# Shaping a helical minibinder against a deaminase domain

The target, a CMP/dCMP-type deaminase domain-containing protein: MFYGAFILKKSDLSLVITEMNNKLECPLWHGEVNCIRRFYELPKETRPNTKDCIFFSSHEPCSLCLSAITWSGFDNFYYLFGHEDTRDSFEMPHDLKIMKEVFNCEPGSYNKKNFYWKCYSLKDMIKNCIEDENERKEIQERINKISKKYEEMFQIMKNYDSFKFSYL

The starting design, a 76-residue minibinder: SEIEELIIVLMVEEQVEVLLLILRIIAKQRRREKEDDDDDDDDDEDDIEEIERIEEKIEGKIEEAIMAILQRFNER

The predicted pose of the binder on its target:
Amino acid sequence: MFYGAFILKKSDLSLVITEMNNKLECPLWHGEVNCIRRFYELPKETRPNTKDCIFFSSHEPCSLCLSAITWSGFDNFYYLFGHEDTRDSFEMPHDLKIMKEVFNCEPGSYNKKNFYWKCYSLKDMIKNCIEDENERKEIQERINKISKKYEEMFQIMKNYDSFKFSYL
Amino acid sequence: SEIEELIIVLMVEEQVEVLLLILRIIAKQRRREKEDDDDDDDDDEDDIEEIERIEEKIEGKIEEAIMAILQRFNER
């Protein structure tokens, strides 16, 4: 599955860095972790403080990525597709098992508000923060088109090379 | 291969679309949280204009970042 992450400055929403998953190189390179890794490769003099940044992931983070975001000091993150939107993610059962076996936690559960950060579902923000019904419908239609294109890319990759597909 | 390159290009295009959607939603939320003014029409016009400026400024940087990602994939 294709997972992207962006780090933006809070002040002007300018893009600091973007990355995507690269598990072929390393199984830890989820989009979020890979993005944070590259962020810290930036020169220290030009690297923004994480408290002055916005963190975005295309998909709701797993426990590995939640920890990486927390340790890095971001006080926020946003996501578009929640765990309920992941169609054929082989990683979802793996993360749920890690949570149960390693952390003794109820699978799929975490505090969305806590001492370290607050997270935001973009789909919930559309429902709660966009009052104009026509604007909400327009935004929802864009999300539907994005979802359909992810479906198309998923089918192309699955038919082309299922081995490489599992590492993306 | 040409198929792998096509898929990467499509991924890049979708990531740009997602980022632009994010910026629109976040900018709107931040303006509402700071709003003390009853003039909603002026706020809507300011949001649209600000989003358009952000899009123009960021589009080039997104293209640069994405081309760097593609270069790394091609070097394998």

The site combined strand residues of the target, including Phe6, Leu8, Ile54, Phe56 and Tyr78, with helical surfaces running from Leu122 to Tyr160 and a loop around Leu13. The binder laid its first helix along this largely hydrophobic surface, while its second helix reached the target's Glu19 and Met20.

All structures and outcomes here were computed predictions, not laboratory measurements. Each step altered the best design so far, called the template.

## Step 1: L19A

Leu19, in the binder's first helix, rested on the target's Phe6 and Leu8. The predicted affinity conferred by L19A trailed that of the template. The variant had no reliable modelled pose, so new contacts could not be assigned, but a methyl group was probably too small to cover this hydrophobic patch. The starting design remained the template.

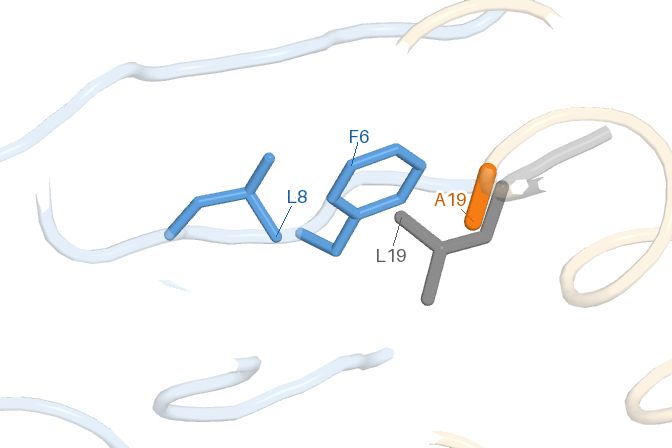
L19A beside target Phe6 and Leu8, with the old side chain gray, the new one orange and target residues blue. In every panel, a dashed line is a polar contact in that particular model; the discussion ignores those that don't recur across predictions.

## Step 2: R30N

Farther along that helix, the binder's Arg30 hydrogen-bonded to the backbone of target Lys10 and lay against target Leu13. R30N amounted to a downgrade in predicted binding and was dropped. Its placement was again uncertain. The much shorter asparagine may have been unable to reach the loop.

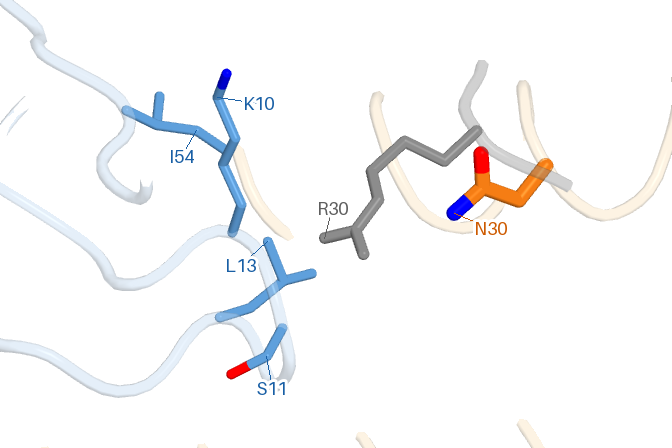
R30N near target Lys10, Ser11, Leu13 and Ile54.

## Step 3: L10I/L19E/R76N

The binder's Leu10 touched target Met153, its Leu19 touched Phe6 and Leu8, and its terminal Arg76 formed a salt bridge with target Glu25. The variant's predicted grip loosened, and the template stood. No dependable pose emerged. Placing a carboxylate against hydrophobic residues was a plausible cost, as was removing the arginine's charge, but the substitutions could not be judged separately.

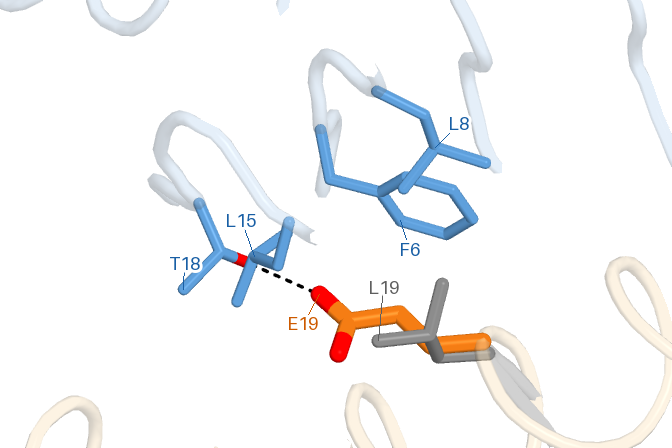
L19E among target Phe6, Leu8, Leu15 and Thr18.

## Step 4: R24D/R32K/I69L

Binder Arg24 paired with target Glu135 and Glu138, though it also lay near the like-charged Arg142. Binder Arg32 packed against target Cys129 and hydrogen-bonded to its backbone, while Ile69, in the second helix, contacted target Glu19 and Met20. Compared with the template, the variant was predicted to bind more weakly and was discarded. The complex could not be modelled with confidence. An aspartate facing the target's glutamates might have been repelled, although the other substitutions could also have contributed.

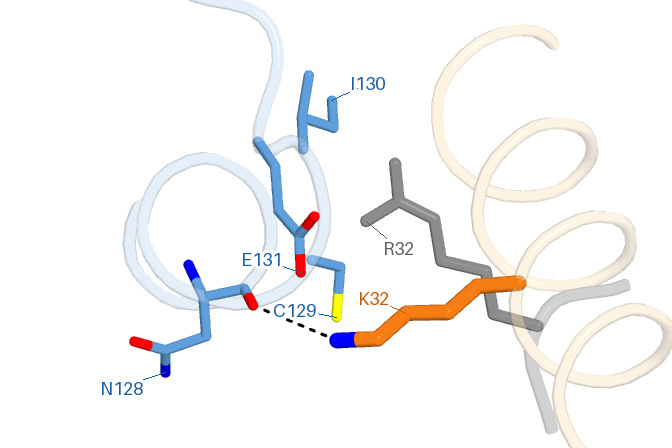
R32K beside target Asn128, Cys129, Ile130 and Glu131.

## Step 5: E4G

Near the start of the first helix, binder Glu4 leaned on target Tyr160 and made a salt bridge with Lys164. The computed affinity of E4G fell below the template's, so the glutamate stayed. The pose was too uncertain to interpret, but glycine offers no side chain for either interaction and tends to destabilize helices.

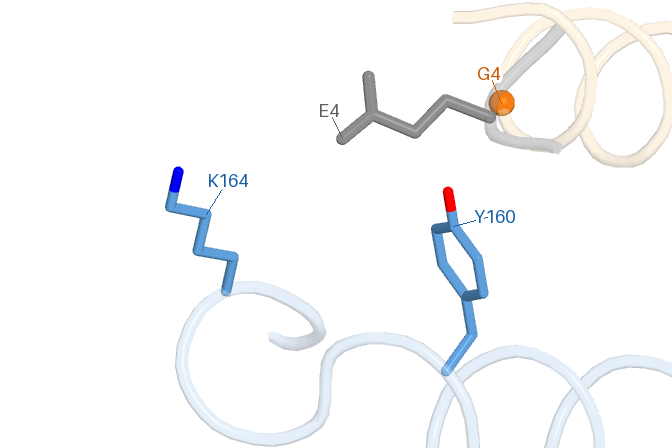
E4G near target Tyr160 and Lys164.

## Step 6: I58N

Ile58, in the binder's second helix, only grazed target Leu13, Ser14 and Leu15. I58N proved an upgrade to predicted binding and became the template. Asn58 hydrogen-bonded to the backbone of target Leu13 and Leu15 and packed against Ser14. Its amide probably satisfied backbone groups that a hydrocarbon could not. Elsewhere, binder Glu4 and Ile7 picked up target Phe165, while binder Leu19 lost touch with target Leu8.

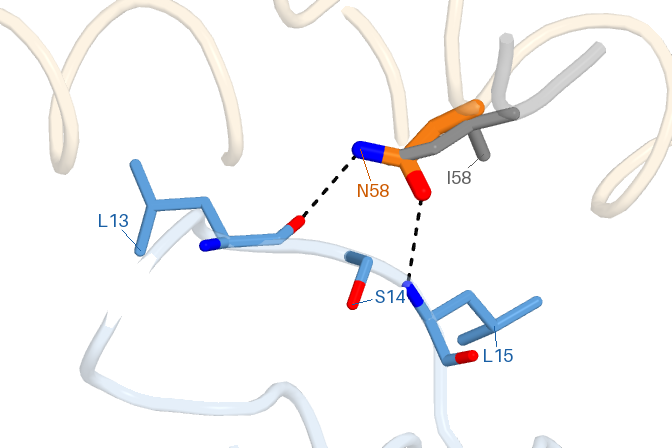
I58N against target Leu13, Ser14 and Leu15.

## Step 7: V18M/I22A/I62F

In the first helix, binder Val18 contacted target Phe56 and Ile146, and Ile22 contacted target Phe6, Phe56 and Leu122. In the second, Ile62 brushed target Leu15. The variant's predicted grip tightened greatly, and all three substitutions were carried forward.

Met18 kept the valine's partners and reached target Ser58. Ala22 gave up Leu122 but stayed on Phe6 and Phe56, and Phe62 settled against target Phe6 and Leu15. Binder Leu19 and Ile26 also gained contact with Phe56, although Arg30 let go of target Lys10 and Leu13. Growing two side chains while shrinking another may have seated the helices better, but no single substitution could be credited.

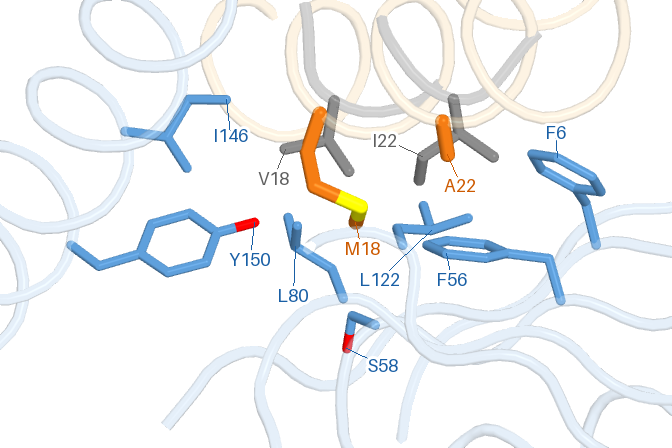
V18M and I22A among target Phe6, Phe56, Ser58, Leu122 and Ile146.

## Step 8: V12M

Val12, in the binder's first helix, had no persistent contact with the target. Against the template, V12M was predicted to bind more strongly, and it was adopted. Met12 made no persistent contact either, and binder Asn74 lost a hydrogen bond to target Lys164. The contacts did not explain the gain, though methionine's greater helix propensity may have helped.

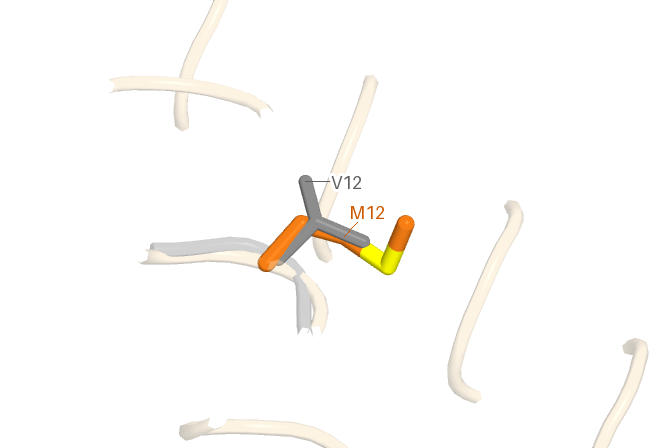
V12M, with no target residue close enough to draw.

## Step 9: D38Q

Asp38 lay in a binder loop without a lasting target partner. The expected affinity of D38Q roughly equalled that of the template, which was retained. Gln38 was similarly unengaged, although binder Met11 gained contact with target Leu168. Charge at this loop position seemed to matter little.

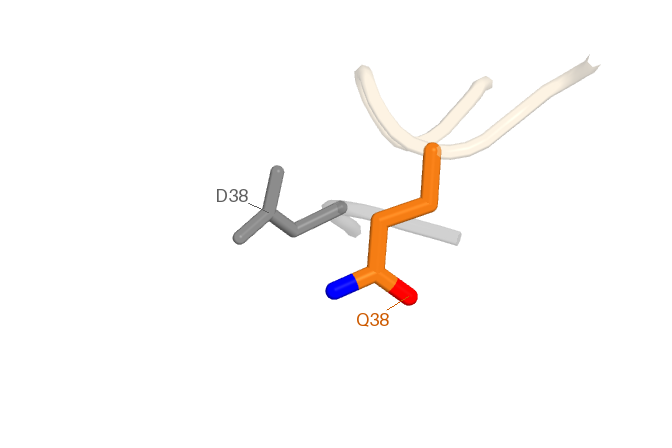
D38Q, with the old binder laid onto the new pose and no target residue close enough to draw.

## Step 10: I7L/M11F/I25L

Along the first helix, binder Ile7 touched target Met157, Met11 touched Phe2 and Met153, and Ile25 sat among Leu122, Met125, Ile126 and Ile139. The combination was a downgrade to predicted binding and was set aside.

Leu7 moved to target Phe2, Met153, Ile156 and Phe163. Phe11 contacted target Phe2, Tyr3, Met20 and Tyr150, and Leu25 exchanged Ile139 for Ile130. However, binder Gln15, Leu19 and Ile26 lost target Met20, Phe56 and Phe6, respectively. The new packing may have come at the expense of the central fit.

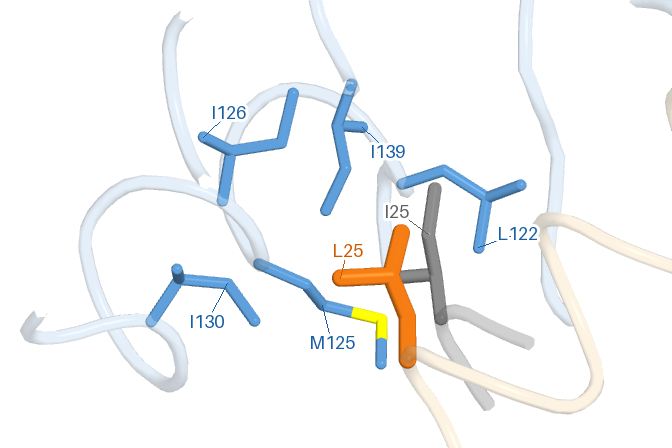
I25L among target Leu122, Met125, Ile126, Ile130 and Ile139.

## Step 11: L10M/M11F/E14M

Binder Leu10 skimmed target Met153, Met11 lay against Phe2 and Met153, and Glu14 rested on Lys149 and Met153. The modelled grip of this variant slackened, leaving the template unchanged.

Met10 packed against target Glu152, Met153 and Ile156, Phe11 added Met20, and Met14 added Ile146 and Tyr150. Meanwhile binder Gln15 lost target Met20, and Ile26 lost Phe6 and Phe56. Extra hydrophobic bulk near one end of the helix may have disturbed its seating farther along.

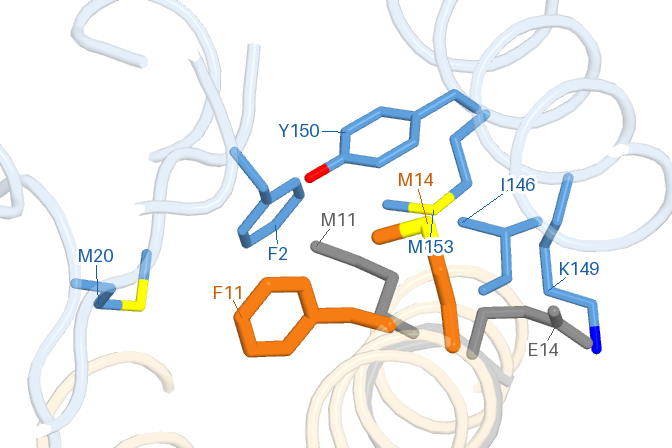
E14M and M11F near target Phe2, Met20, Ile146, Lys149, Tyr150 and Met153.

## Step 12: E17Q/M18S/A65L

Binder Glu17 made a salt bridge with target Arg142 and touched Ile146. Met18 nestled among target Phe56, Ser58, Leu80 and Ile146, while Ala65, in the second helix, hardly met target Thr18. Relative to the template, predicted binding was far weaker, and none of the substitutions was kept.

Gln17 retained Ile146 but lost the salt bridge, Ser18 scarcely reached the pocket walls, and binder Gln15 lost its hydrogen bond to target Tyr150. Leu65 gained packing against target Leu15, Ile17 and Thr18. Leaving a small polar residue in a hydrophobic pocket and removing a charge pair probably outweighed that addition.

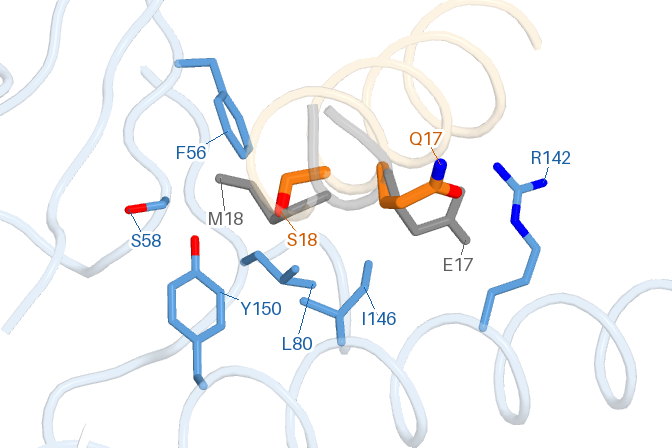
M18S and E17Q near target Phe56, Ser58, Leu80, Arg142 and Ile146.

## Step 13: M11F

Here binder Met11, which contacted target Phe2 and Met153, was replaced on its own. The predicted affinity conferred by M11F trailed the template's, so methionine stayed. Phe11 kept both partners and added target Met20, but binder Gln15 and Ile66 lost Met20, and binder Met18 lost target Phe56. The rigid ring apparently displaced useful neighbours, which could also have contributed to the losses in steps 10 and 11.

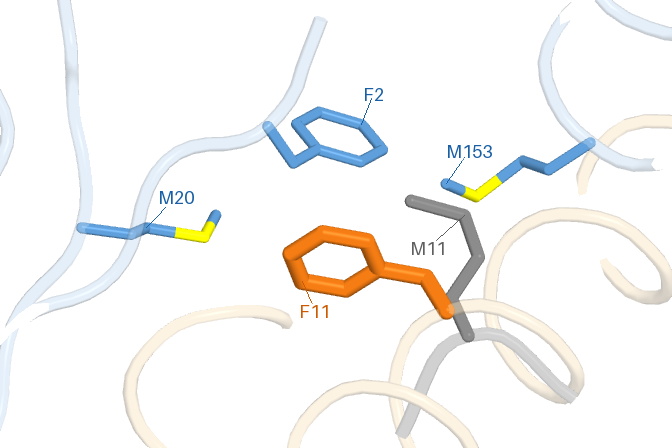
M11F beside target Phe2, Met20 and Met153.

## Step 14: L21I/D38Q/R76Q

Leu21, in the binder's first helix, contacted target Ile139, Arg142 and Ile143. Binder Asp38 had no regular partner, and Arg76 now only brushed target Leu24. The combination was about neutral for predicted binding and was not adopted. Ile21 kept Arg142 and Ile143 but lost Ile139, Gln38 stayed free, and Gln76 packed against Leu24. Small gains and losses may have cancelled.

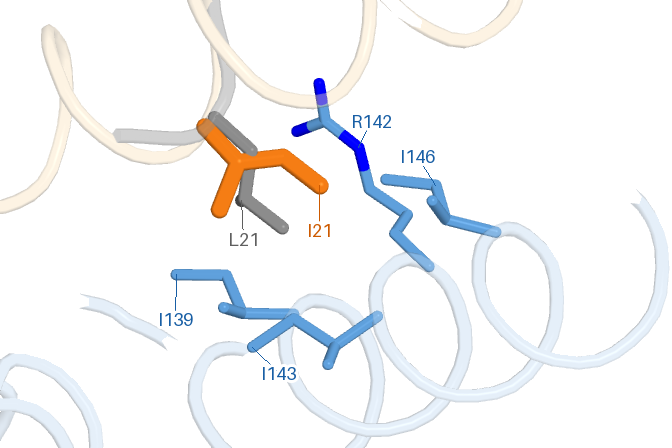
L21I near target Ile139, Arg142, Ile143 and Ile146.

## Step 15: I7L

Binder Ile7 rested on target Met157. With I7L alone, the computed grip neither tightened nor loosened appreciably, and the template was kept. Leu7 had no persistent target contact, suggesting that the Met157 interaction contributed little. This substitution by itself was therefore an unlikely explanation for step 10.

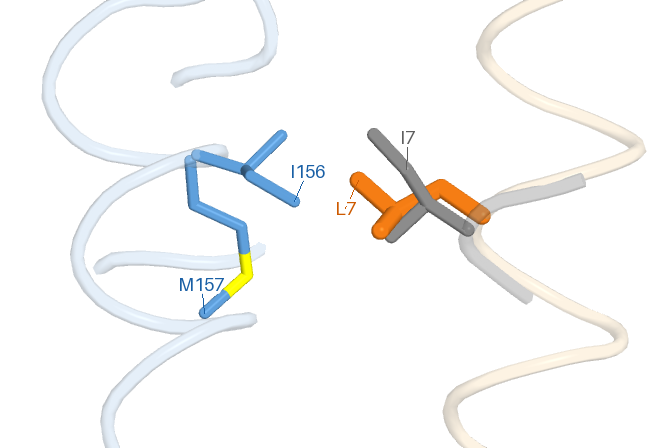
I7L near target Ile156 and Met157.

## Step 16: E14K/K57R/F62Y

Binder Glu14 lay against target Lys149 and Met153. In the second helix, Lys57 paired with target Asp12, and Phe62 contacted target Phe6, Leu15 and Thr18. Set against the template, the variant was predicted to bind much more weakly and was rejected.

Lys14 touched only Lys149, bringing like charges together. Arg57 preserved the salt bridge and added a hydrogen bond to the Asp12 backbone, while Tyr62 kept only Leu15. Binder Glu17 and Gln15 also lost their polar links to target Arg142 and Tyr150. Charge repulsion and a poorly accommodated hydroxyl were both plausible causes, but neither was tested alone.

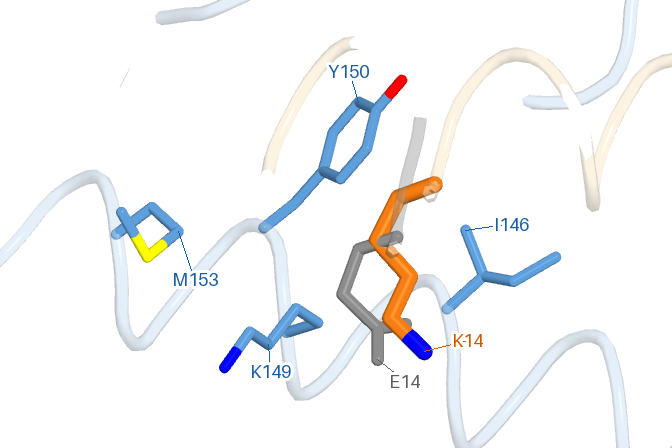
E14K near target Ile146, Lys149, Tyr150 and Met153.

## Step 17: I26V

Ile26, in the binder's first helix, sat among target Phe6, Ile54, Phe56 and Tyr78. The modelled affinity of I26V fell short of the template's, so isoleucine remained. Val26 held only Tyr78. Although just one methylene shorter, it probably left this hydrophobic hollow underfilled.

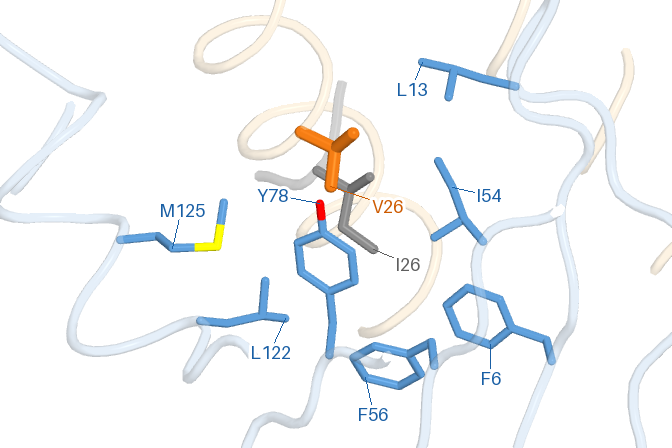
I26V near target Phe6, Ile54, Phe56 and Tyr78.

## Step 18: L19V

Binder Leu19 now lay on target Phe6 and Phe56. L19V was an essentially neutral substitution for predicted binding and did not replace the template. Val19 kept both partners and also touched target Leu8. Together with step 1, this suggested that a branched hydrophobic side chain sufficed where alanine did not, although the templates differed.

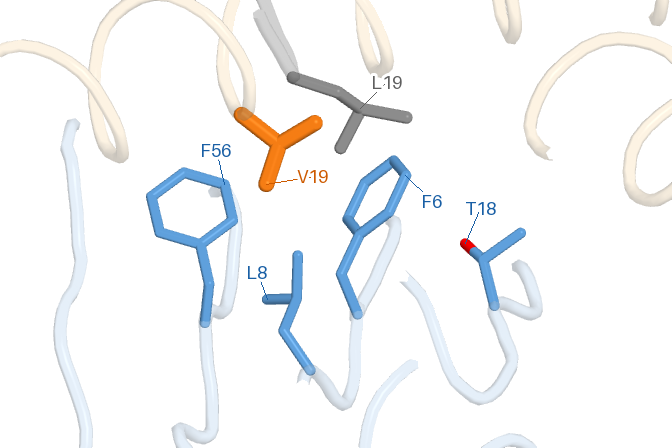
L19V among target Phe6, Leu8, Thr18 and Phe56.

## The resulting design

The best design was the template established in step 8, carrying V12M/V18M/I22A/I58N/I62F. It had a confidently modelled interface and was predicted to bind far better than the starting design.

Its sequence: SEIEELIIVLMMEEQVEMLLLALRIIAKQRRREKEDDDDDDDDDEDDIEEIERIEEKNEGKFEEAIMAILQRFNER

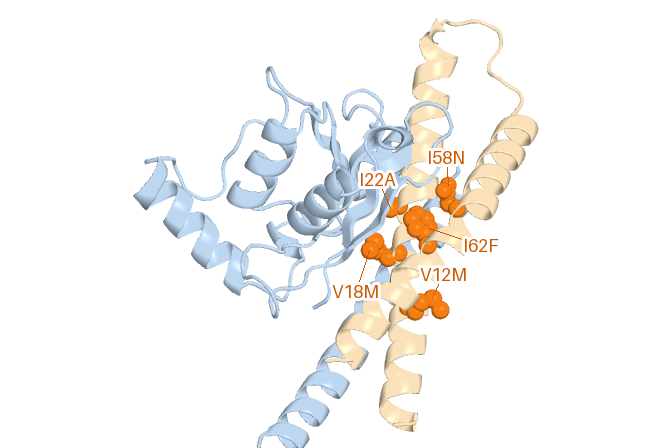
The whole final complex, with the target pale blue, the binder pale orange and side chains that differ from the start as orange spheres.

## What this target wants from a binder

The predictions favored a closely fitted hydrophobic core around the target's Phe6 and Phe56. On the binder, that meant leucine or valine at 19, isoleucine at 26, and the combination of Met18, Ala22 and Phe62, whose benefit was established only as a set. Binder Leu21 and Ile25 extended the packing onto the target's helices, and flexible Met11 suited target Phe2 and Met153. Met12 was also favored, for reasons the contacts did not reveal.

Around this core, the models favored polar side chains with matching partners, most clearly binder Asn58 against the backbone of target Leu13 and Leu15. The best design also paired its Gln15 with target Tyr150, Glu17 with Arg142, Arg24 and Lys28 with Glu135, and Lys57 with Asp12. Binder positions 7 and 38 tolerated the substitutions tried.

The predictions argued against glycine at binder position 4, phenylalanine at 11, alanine at 19, valine at 26 and, in the starting design, asparagine at 30. Less certainly, because they came in combinations, they disfavored polar residues at 18 and 19, tyrosine at 62 and charge reversals at 14 and 24. Additional peripheral contacts did not improve predicted binding when the central packing was lost in exchange.